Mutating a minibinder against a cyclophilin-like protein

The target, a cyclophilin-like domain-containing protein from Vibrionaceae: MQIQFVFDDRTISATLNDTPSARDFVGQLPLILDLEDYAHIEKIAYLPNKLTQEGAPAGTSAKIGDISYYAPWGNLVVFYKEFGYAGGLIKLGEIESGIERFNSHRSMKVTIERVP

The starting minibinder, 82 residues long: GERKKYRVTVIYNEDVTLRKASNVADRLVKLLKMLQPEAEGVGSAIYRQGGRSRAMLIVLARDVSMFEGQENVADVEVERLN

Co-folded model of the target and the binder:
Amino acid sequence: MQIQFVFDDRTISATLNDTPSARDFVGQLPLILDLEDYAHIEKIAYLPNKLTQEGAPAGTSAKIGDISYYAPWGNLVVFYKEFGYAGGLIKLGEIESGIERFNSHRSMKVTIERVP
Amino acid sequence: GERKKYRVTVIYNEDVTLRKASNVADRLVKLLKMLQPEAEGVGSAIYRQGGRSRAMLIVLARDVSMFEGQENVADVEVERLN
């Protein structure tokens, strides 16, 4: 399942898992989000609707390029650095290329949509 | 104490596109910050639901009545989070 992050200067493709949480996230698209920097590791934004945790593991660790949902806060996460195990962290998919676009201390506006 | 947080849902008129909803939301956040500097926002999410564009904002201020009078806004719902 393919989605894209559309910035003012480029478009970045991502592949989502075939999981209940990822399908639930796709069901909310298109979204325009303000992504805020968190801890110089990740970009985050609250989602308007929480995702199902059906079938999700208790938690996971994060790799560079991971797109995840942090259930305790209800936010989307894009990791541009590695992060250790966190309970409630659910991987939705990953950035295919261009993860460096997210590596900034500044907030950024993005449109997330299915690939046409 | 911890500042009160509010989830504000702005519901737009039926003819408002997602892009226009985003532009309007940016102006609403700027207006809020100008009139209530202490009412920090943590960004927005613009989405489609129930046949209308919507903006979800997390803010530190309860009084968002200035949003209800803005062009293209059909309704505003407020929920206290903490």

The site comprised the target's strand residues L31 to D34, Y46 and K109, and its loop residues P30, L47, P48 and N49. The binder's second strand paired backbone to backbone with target I32 and D34. Its first helix lay against target P30, I32 and K109, and its third strand against target Y46 and P48.

All structures and outcomes here were computed, with predicted complexes judged at their interface, and nothing was measured. Each step mutated the parent sequence, meaning the best binder so far, and was compared with it. Mutated positions always belong to the binder.

Step 1. The mutation was L to I at position 18, where the helix leucine rested on target P30 and I32. With it introduced, the predicted verdict for binding was no real change, and the parent stayed. Isoleucine reached the same residues, suggesting that this nonpolar patch accepted either shape.

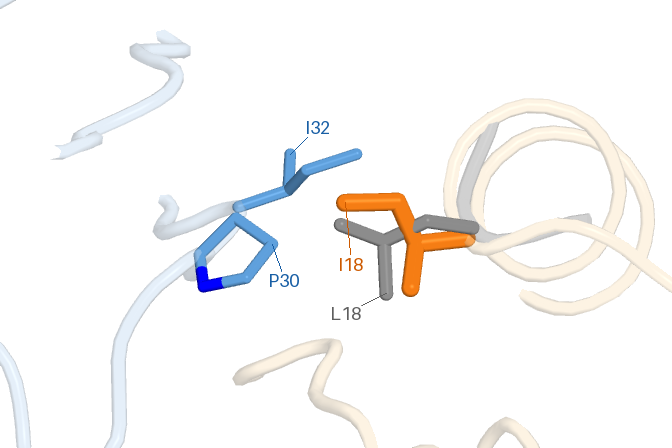
L to I at position 18 beside target P30 and I32, with the old side chain gray, the new one orange and target residues blue. Each close-up shows one of several predicted models, with close polar atoms joined by dashes; the description keeps to bonds found in a majority of the models.

Step 2. The second strand received S to R at position 44, A to N at 45 and Q to F at 49. Serine had hydrogen-bonded to target D34, alanine had grazed target I32, L33, Y46 and P48, and glutamine had hydrogen-bonded to target N49. Together they hurt predicted binding badly. No reliable complex emerged; crowding along the paired strand was plausible, but no single mutation could be blamed.

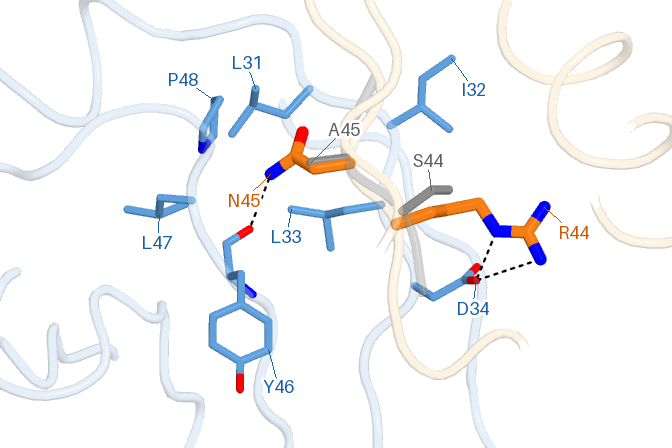
S to R at position 44 and A to N at 45, with target L31 to D34 and Y46 to P48.

Step 3. Next came S to K at position 44, A to T at 45 and Y to W at 47. The old residues had respectively bonded to target D34, skimmed the surface around target L33 and leaned on target P48. Applied to this binder, the set was predicted to be neutral. Lysine formed a salt bridge with D34 but approached the target's positive K109. Threonine packed on L33 and P48 and hydrogen-bonded to the backbone of target Y46, while tryptophan kept the P48 contact. The bond to target N49 vanished, so gains and losses may have cancelled.

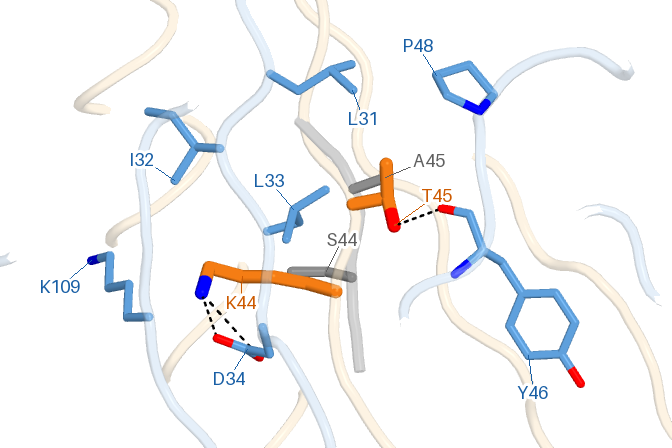
S to K at position 44 and A to T at 45, with target L33, D34, Y46, P48 and K109.

Step 4. The mutation I to H at position 46 replaced a strand residue that both packed on target I32 and bonded to its backbone. Predicted affinity came out essentially flat. Histidine preserved both interactions, as might be expected where pairing relies on main-chain atoms.

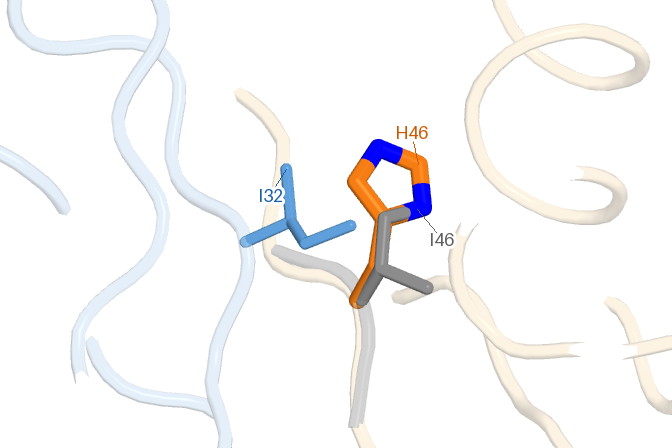
I to H at position 46, beside target I32.

Step 5. This step combined L to I at position 18, R to P at 19 and Q to M at 49. Leucine had covered target P30 and I32, arginine had brushed I32, and glutamine had bonded to target N49. The combination weakened modelled binding. Isoleucine now reached only I32, and neither proline nor methionine held a contact. Since isoleucine alone had been tolerated, suspicion fell on the others, particularly proline, which can distort a helix.

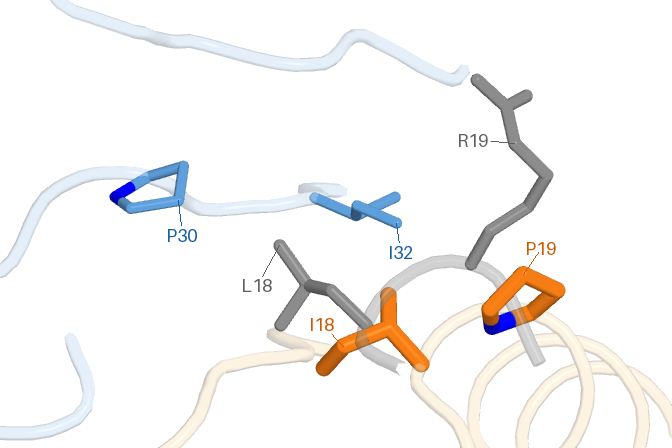
L to I at position 18 and R to P at 19, with target P30 and I32.

Step 6. The mutation Y to G at position 47 removed the ring lying on target P48. The predicted verdict was impairment. Glycine only grazed target P30 and L31. Aromatic rings stack well against proline, so lost packing was a likely cause, perhaps along with a floppier strand.

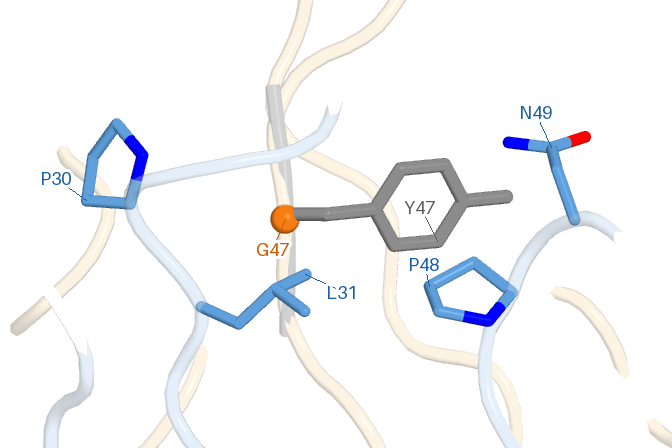
Y to G at position 47, with target P30, L31, P48 and N49.

Step 7. Here the mutations were L to Y at position 18, S to K at 44 and Y to F at 47, whose old residues met target P30 and I32, D34, and P48 respectively. They made little difference to predicted binding. Both new rings kept the existing packing, suggesting that the hydroxyl at position 47 was dispensable. Lysine again paired with D34 close to target K109, and the bond to target N49 again disappeared.

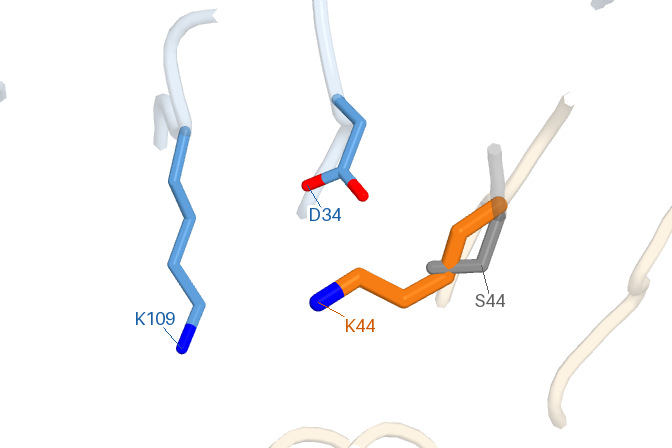
S to K at position 44, with target D34 and K109.

Step 8. The binder received D to E at position 26, V to L at 42 and I to F at 46. Aspartate had formed a salt bridge with target K109 near the like-charged target D34, valine had barely reached target E36, and isoleucine had paired with target I32. The set was predicted to be detrimental. Phenylalanine kept the I32 contacts and leucine remained peripheral, but glutamate lost the salt bridge. That loss may have outweighed a new bridge from binder K33 to target E36.

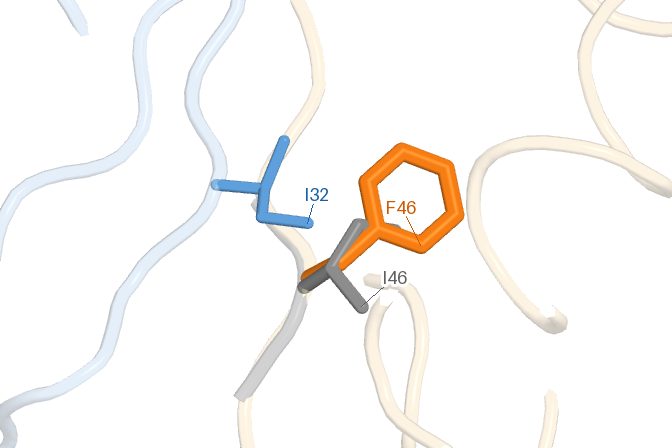
I to F at position 46, beside target I32.

Step 9. The mutation A to K at position 45 changed a small residue lightly touching target I32, L33, Y46 and P48. Predicted affinity fell steeply, and the model could not place the binder with confidence. This largely nonpolar recess had accommodated threonine, but probably could not house a long, charged chain.

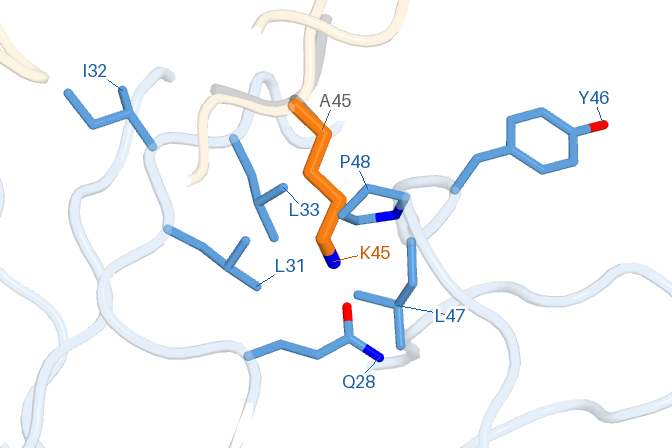
A to K at position 45, overlaid on the parent's pose, with target I32, L33, Y46 and P48.

Step 10. The mutation L to N at position 18 exchanged the leucine on target P30 and I32 for an amide. It weakened computed binding. Asparagine left P30 and scarcely met I32, presumably because it was too polar for a patch that had accepted isoleucine and tyrosine.

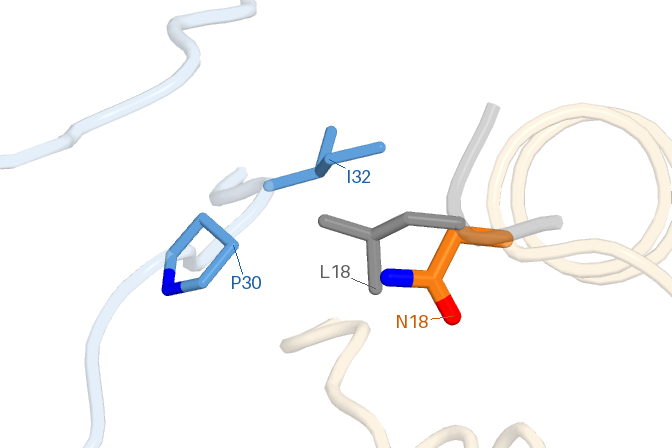
L to N at position 18, with target P30 and I32.

Step 11. The helix received L to Y at position 18, R to K at 19 and D to Q at 26. Leucine had packed on target P30 and I32, arginine had skimmed I32, and aspartate had paired with target K109. The predicted verdict was severe impairment. Tyrosine kept its packing, but lysine made no lasting contact, and binder S22 stopped packing on I32. Glutamine touched K109 without a salt bridge, again hinting that the charge pair mattered, though it was not tested alone.

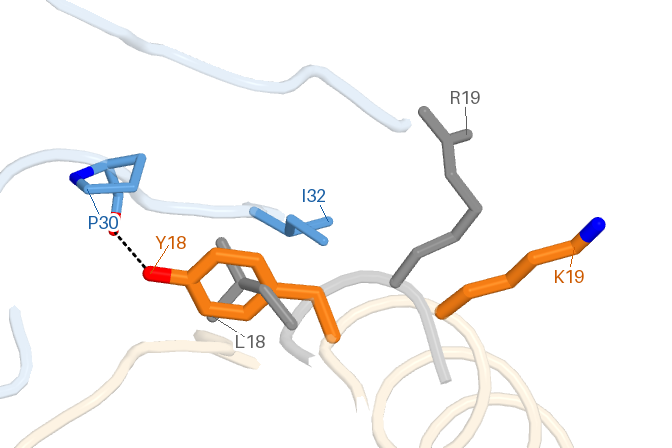
L to Y at position 18 and R to K at 19, with target P30 and I32.

Step 12. This step joined L to K at position 18, R to S at 19 and M to Y at 56. The first two old residues faced the target's I32 patch, while methionine, on the third strand, lay on target Y46 and P48. Predicted binding suffered greatly, and no dependable pose remained. Charge on the nonpolar patch or a rigid ring at position 56 could each have contributed.

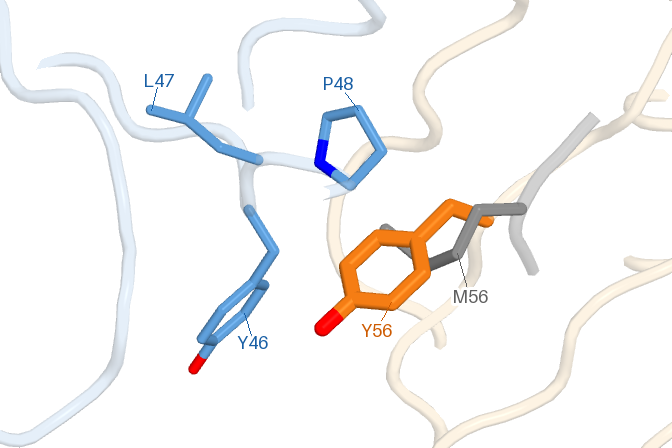
M to Y at position 56, with target Y46, L47 and P48.

Step 13. The mutation was L to M at position 28, a helix residue without lasting target contact. It was predicted to be beneficial, and the variant became the parent sequence. Methionine also stayed clear of the target, yet binder A45 now packed on target P48 and binder M56 on target L47. The effect looked indirect, perhaps arising from repacking within the binder.

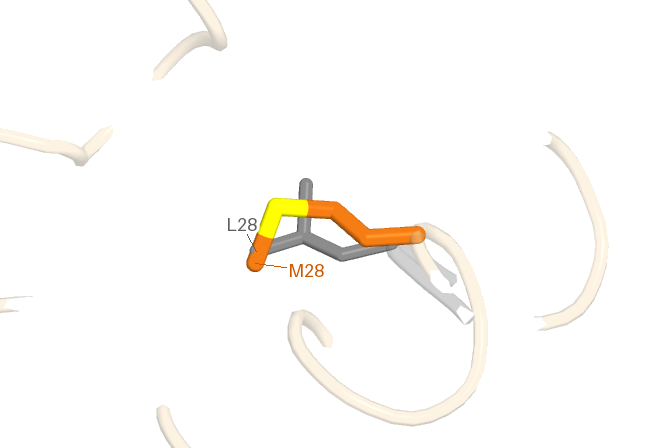
L to M at position 28, with no target residue near enough to draw.

Step 14. The mutation S to K at position 22 replaced a helix serine that sat on target I32 and hydrogen-bonded to target K109. Predicted affinity dropped sharply. Lysine packed on both residues but brought its positive charge beside K109, and binder M56 left target L47. Repulsion and excess bulk were both plausible causes.

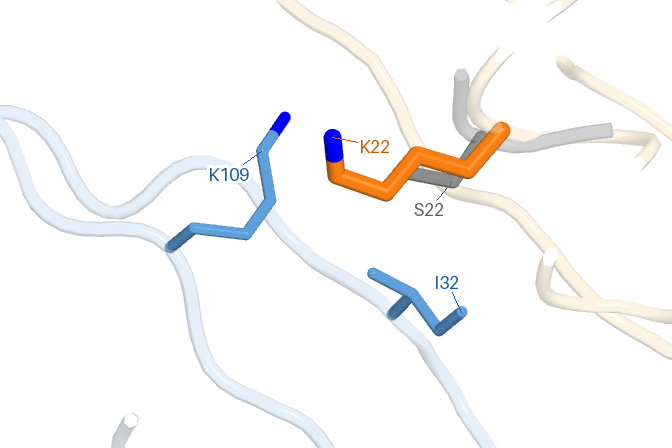
S to K at position 22, with target I32 and K109.

Step 15. The mutations were Q to G at position 49, R to E at 62 and E to A at 71. Glutamine had bonded to target N49, whereas the other two occupied loops with no steady target contact. The set left modelled binding about as it was. None of the replacements engaged the target, which suggested that the N49 bond was expendable.

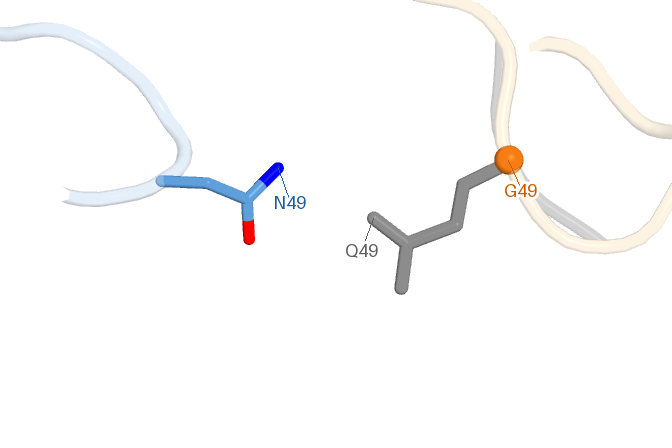
Q to G at position 49, beside target N49.

Step 16. Next came S to F at position 22, D to W at 26 and Y to I at 47. Serine had met target I32 and K109, aspartate had paired with K109, and tyrosine had covered target P48. The predicted verdict was heavy impairment, with no trustworthy complex. The large rings may have pushed the helix away, although the salt bridge partner and the ring on P48 were removed as well.

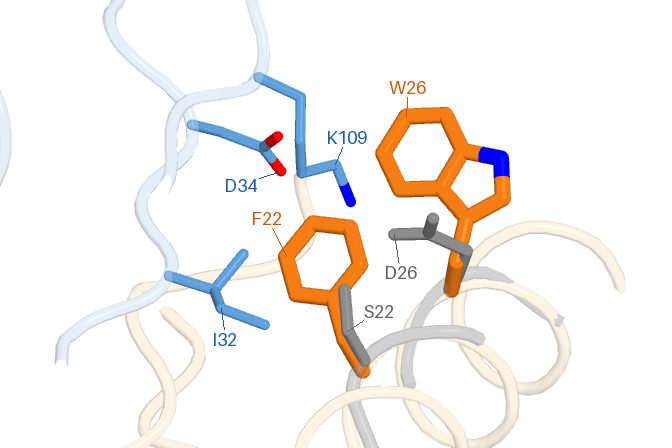
S to F at position 22 and D to W at 26, overlaid on the parent's pose, with target I32, D34 and K109.

Step 17. The mutation S to Q at position 22 put a longer, uncharged residue where serine met target I32 and K109. It hurt predicted binding badly. Glutamine kept only the I32 contact. Despite new polar contacts elsewhere, binder L18, A45 and M56 lost their packing on target P30, P48 and L47 respectively. As both lysine and glutamine had fared poorly, size seemed the shared problem.

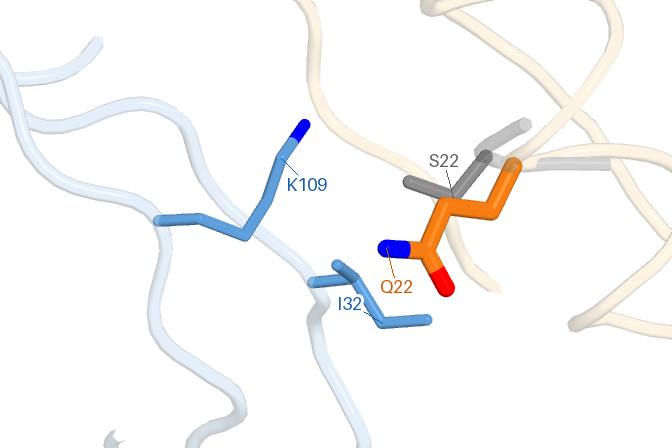
S to Q at position 22, with target I32 and K109.

Step 18. This step combined E to D at position 38, G to L at 41 and I to T at 46. Only the isoleucine had steadily engaged the target, through packing and backbone pairing with I32. The set was predicted to be beneficial and became the parent sequence. Threonine, which suits strands, kept the pairing without the packing. Leucine brushed target D34, aspartate made no contact, and binder S44 traded a hydrogen bond to D34 for packing. These contacts did not clearly explain the gain or single out a mutation.

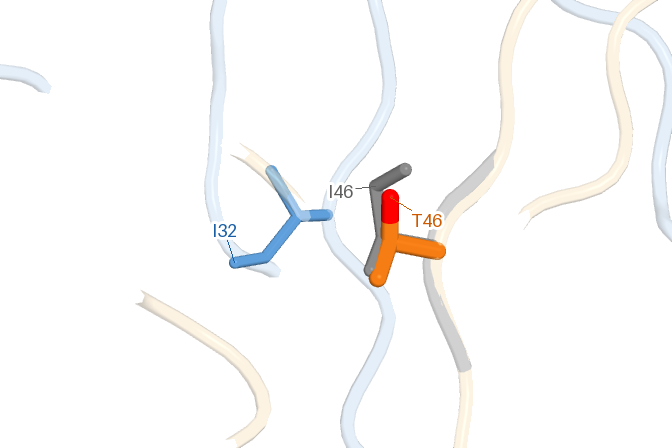
I to T at position 46, beside target I32.

Step 19. The mutations were L to Y at position 18, Q to E at 49 and M to E at 66. Leucine had covered target P30 and I32, glutamine had bonded to target N49, and the loop methionine had no steady contact. Predicted affinity fell steeply, so the parent stayed. Tyrosine and E49 preserved the old contacts, and E66 made none. Binder M56 lost target L47, but the contacts otherwise left the large drop unexplained.

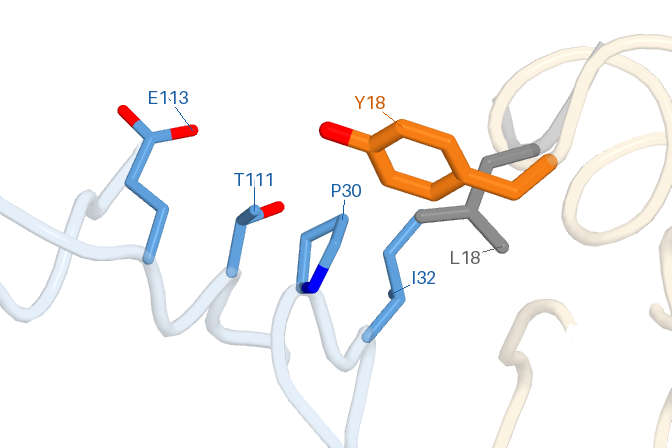
L to Y at position 18, with target P30, I32, T111 and E113.

The best design came from step 18 and was predicted to bind far better than the start, with a confidently modelled interface. It carried L to M at position 28, E to D at 38, G to L at 41 and I to T at 46.

Its sequence: GERKKYRVTVIYNEDVTLRKASNVADRMVKLLKMLQPDAELVGSATYRQGGRSRAMLIVLARDVSMFEGQENVADVEVERLN

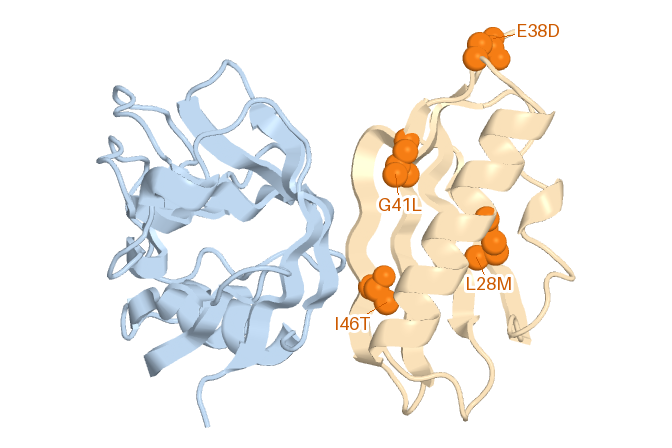
The final complex, with the target pale blue, the binder pale orange and the side chains that differ from the start as orange spheres.

For this target, the predictions favored a binder strand paired through positions 44 and 46 with the backbone of target D34 and I32, with some freedom in those side chains. They favored a small residue at binder position 45 and an aromatic ring at 47 against target P48. Binder M56 and I58 supplied nonpolar packing on target Y46, with M56 also reaching target L47 and P48.

On the binder's helix, the predictions favored a hydrophobic residue at position 18 over target P30 and I32, a small serine at 22 and, less certainly, aspartate at 26 opposite target K109. Methionine at 28 helped from outside the interface. They disfavored a small polar residue at 18, long side chains at 22, lysine at 45 and glycine at 47. Every set that replaced binder R19 also fared worse, although that position was never tested alone.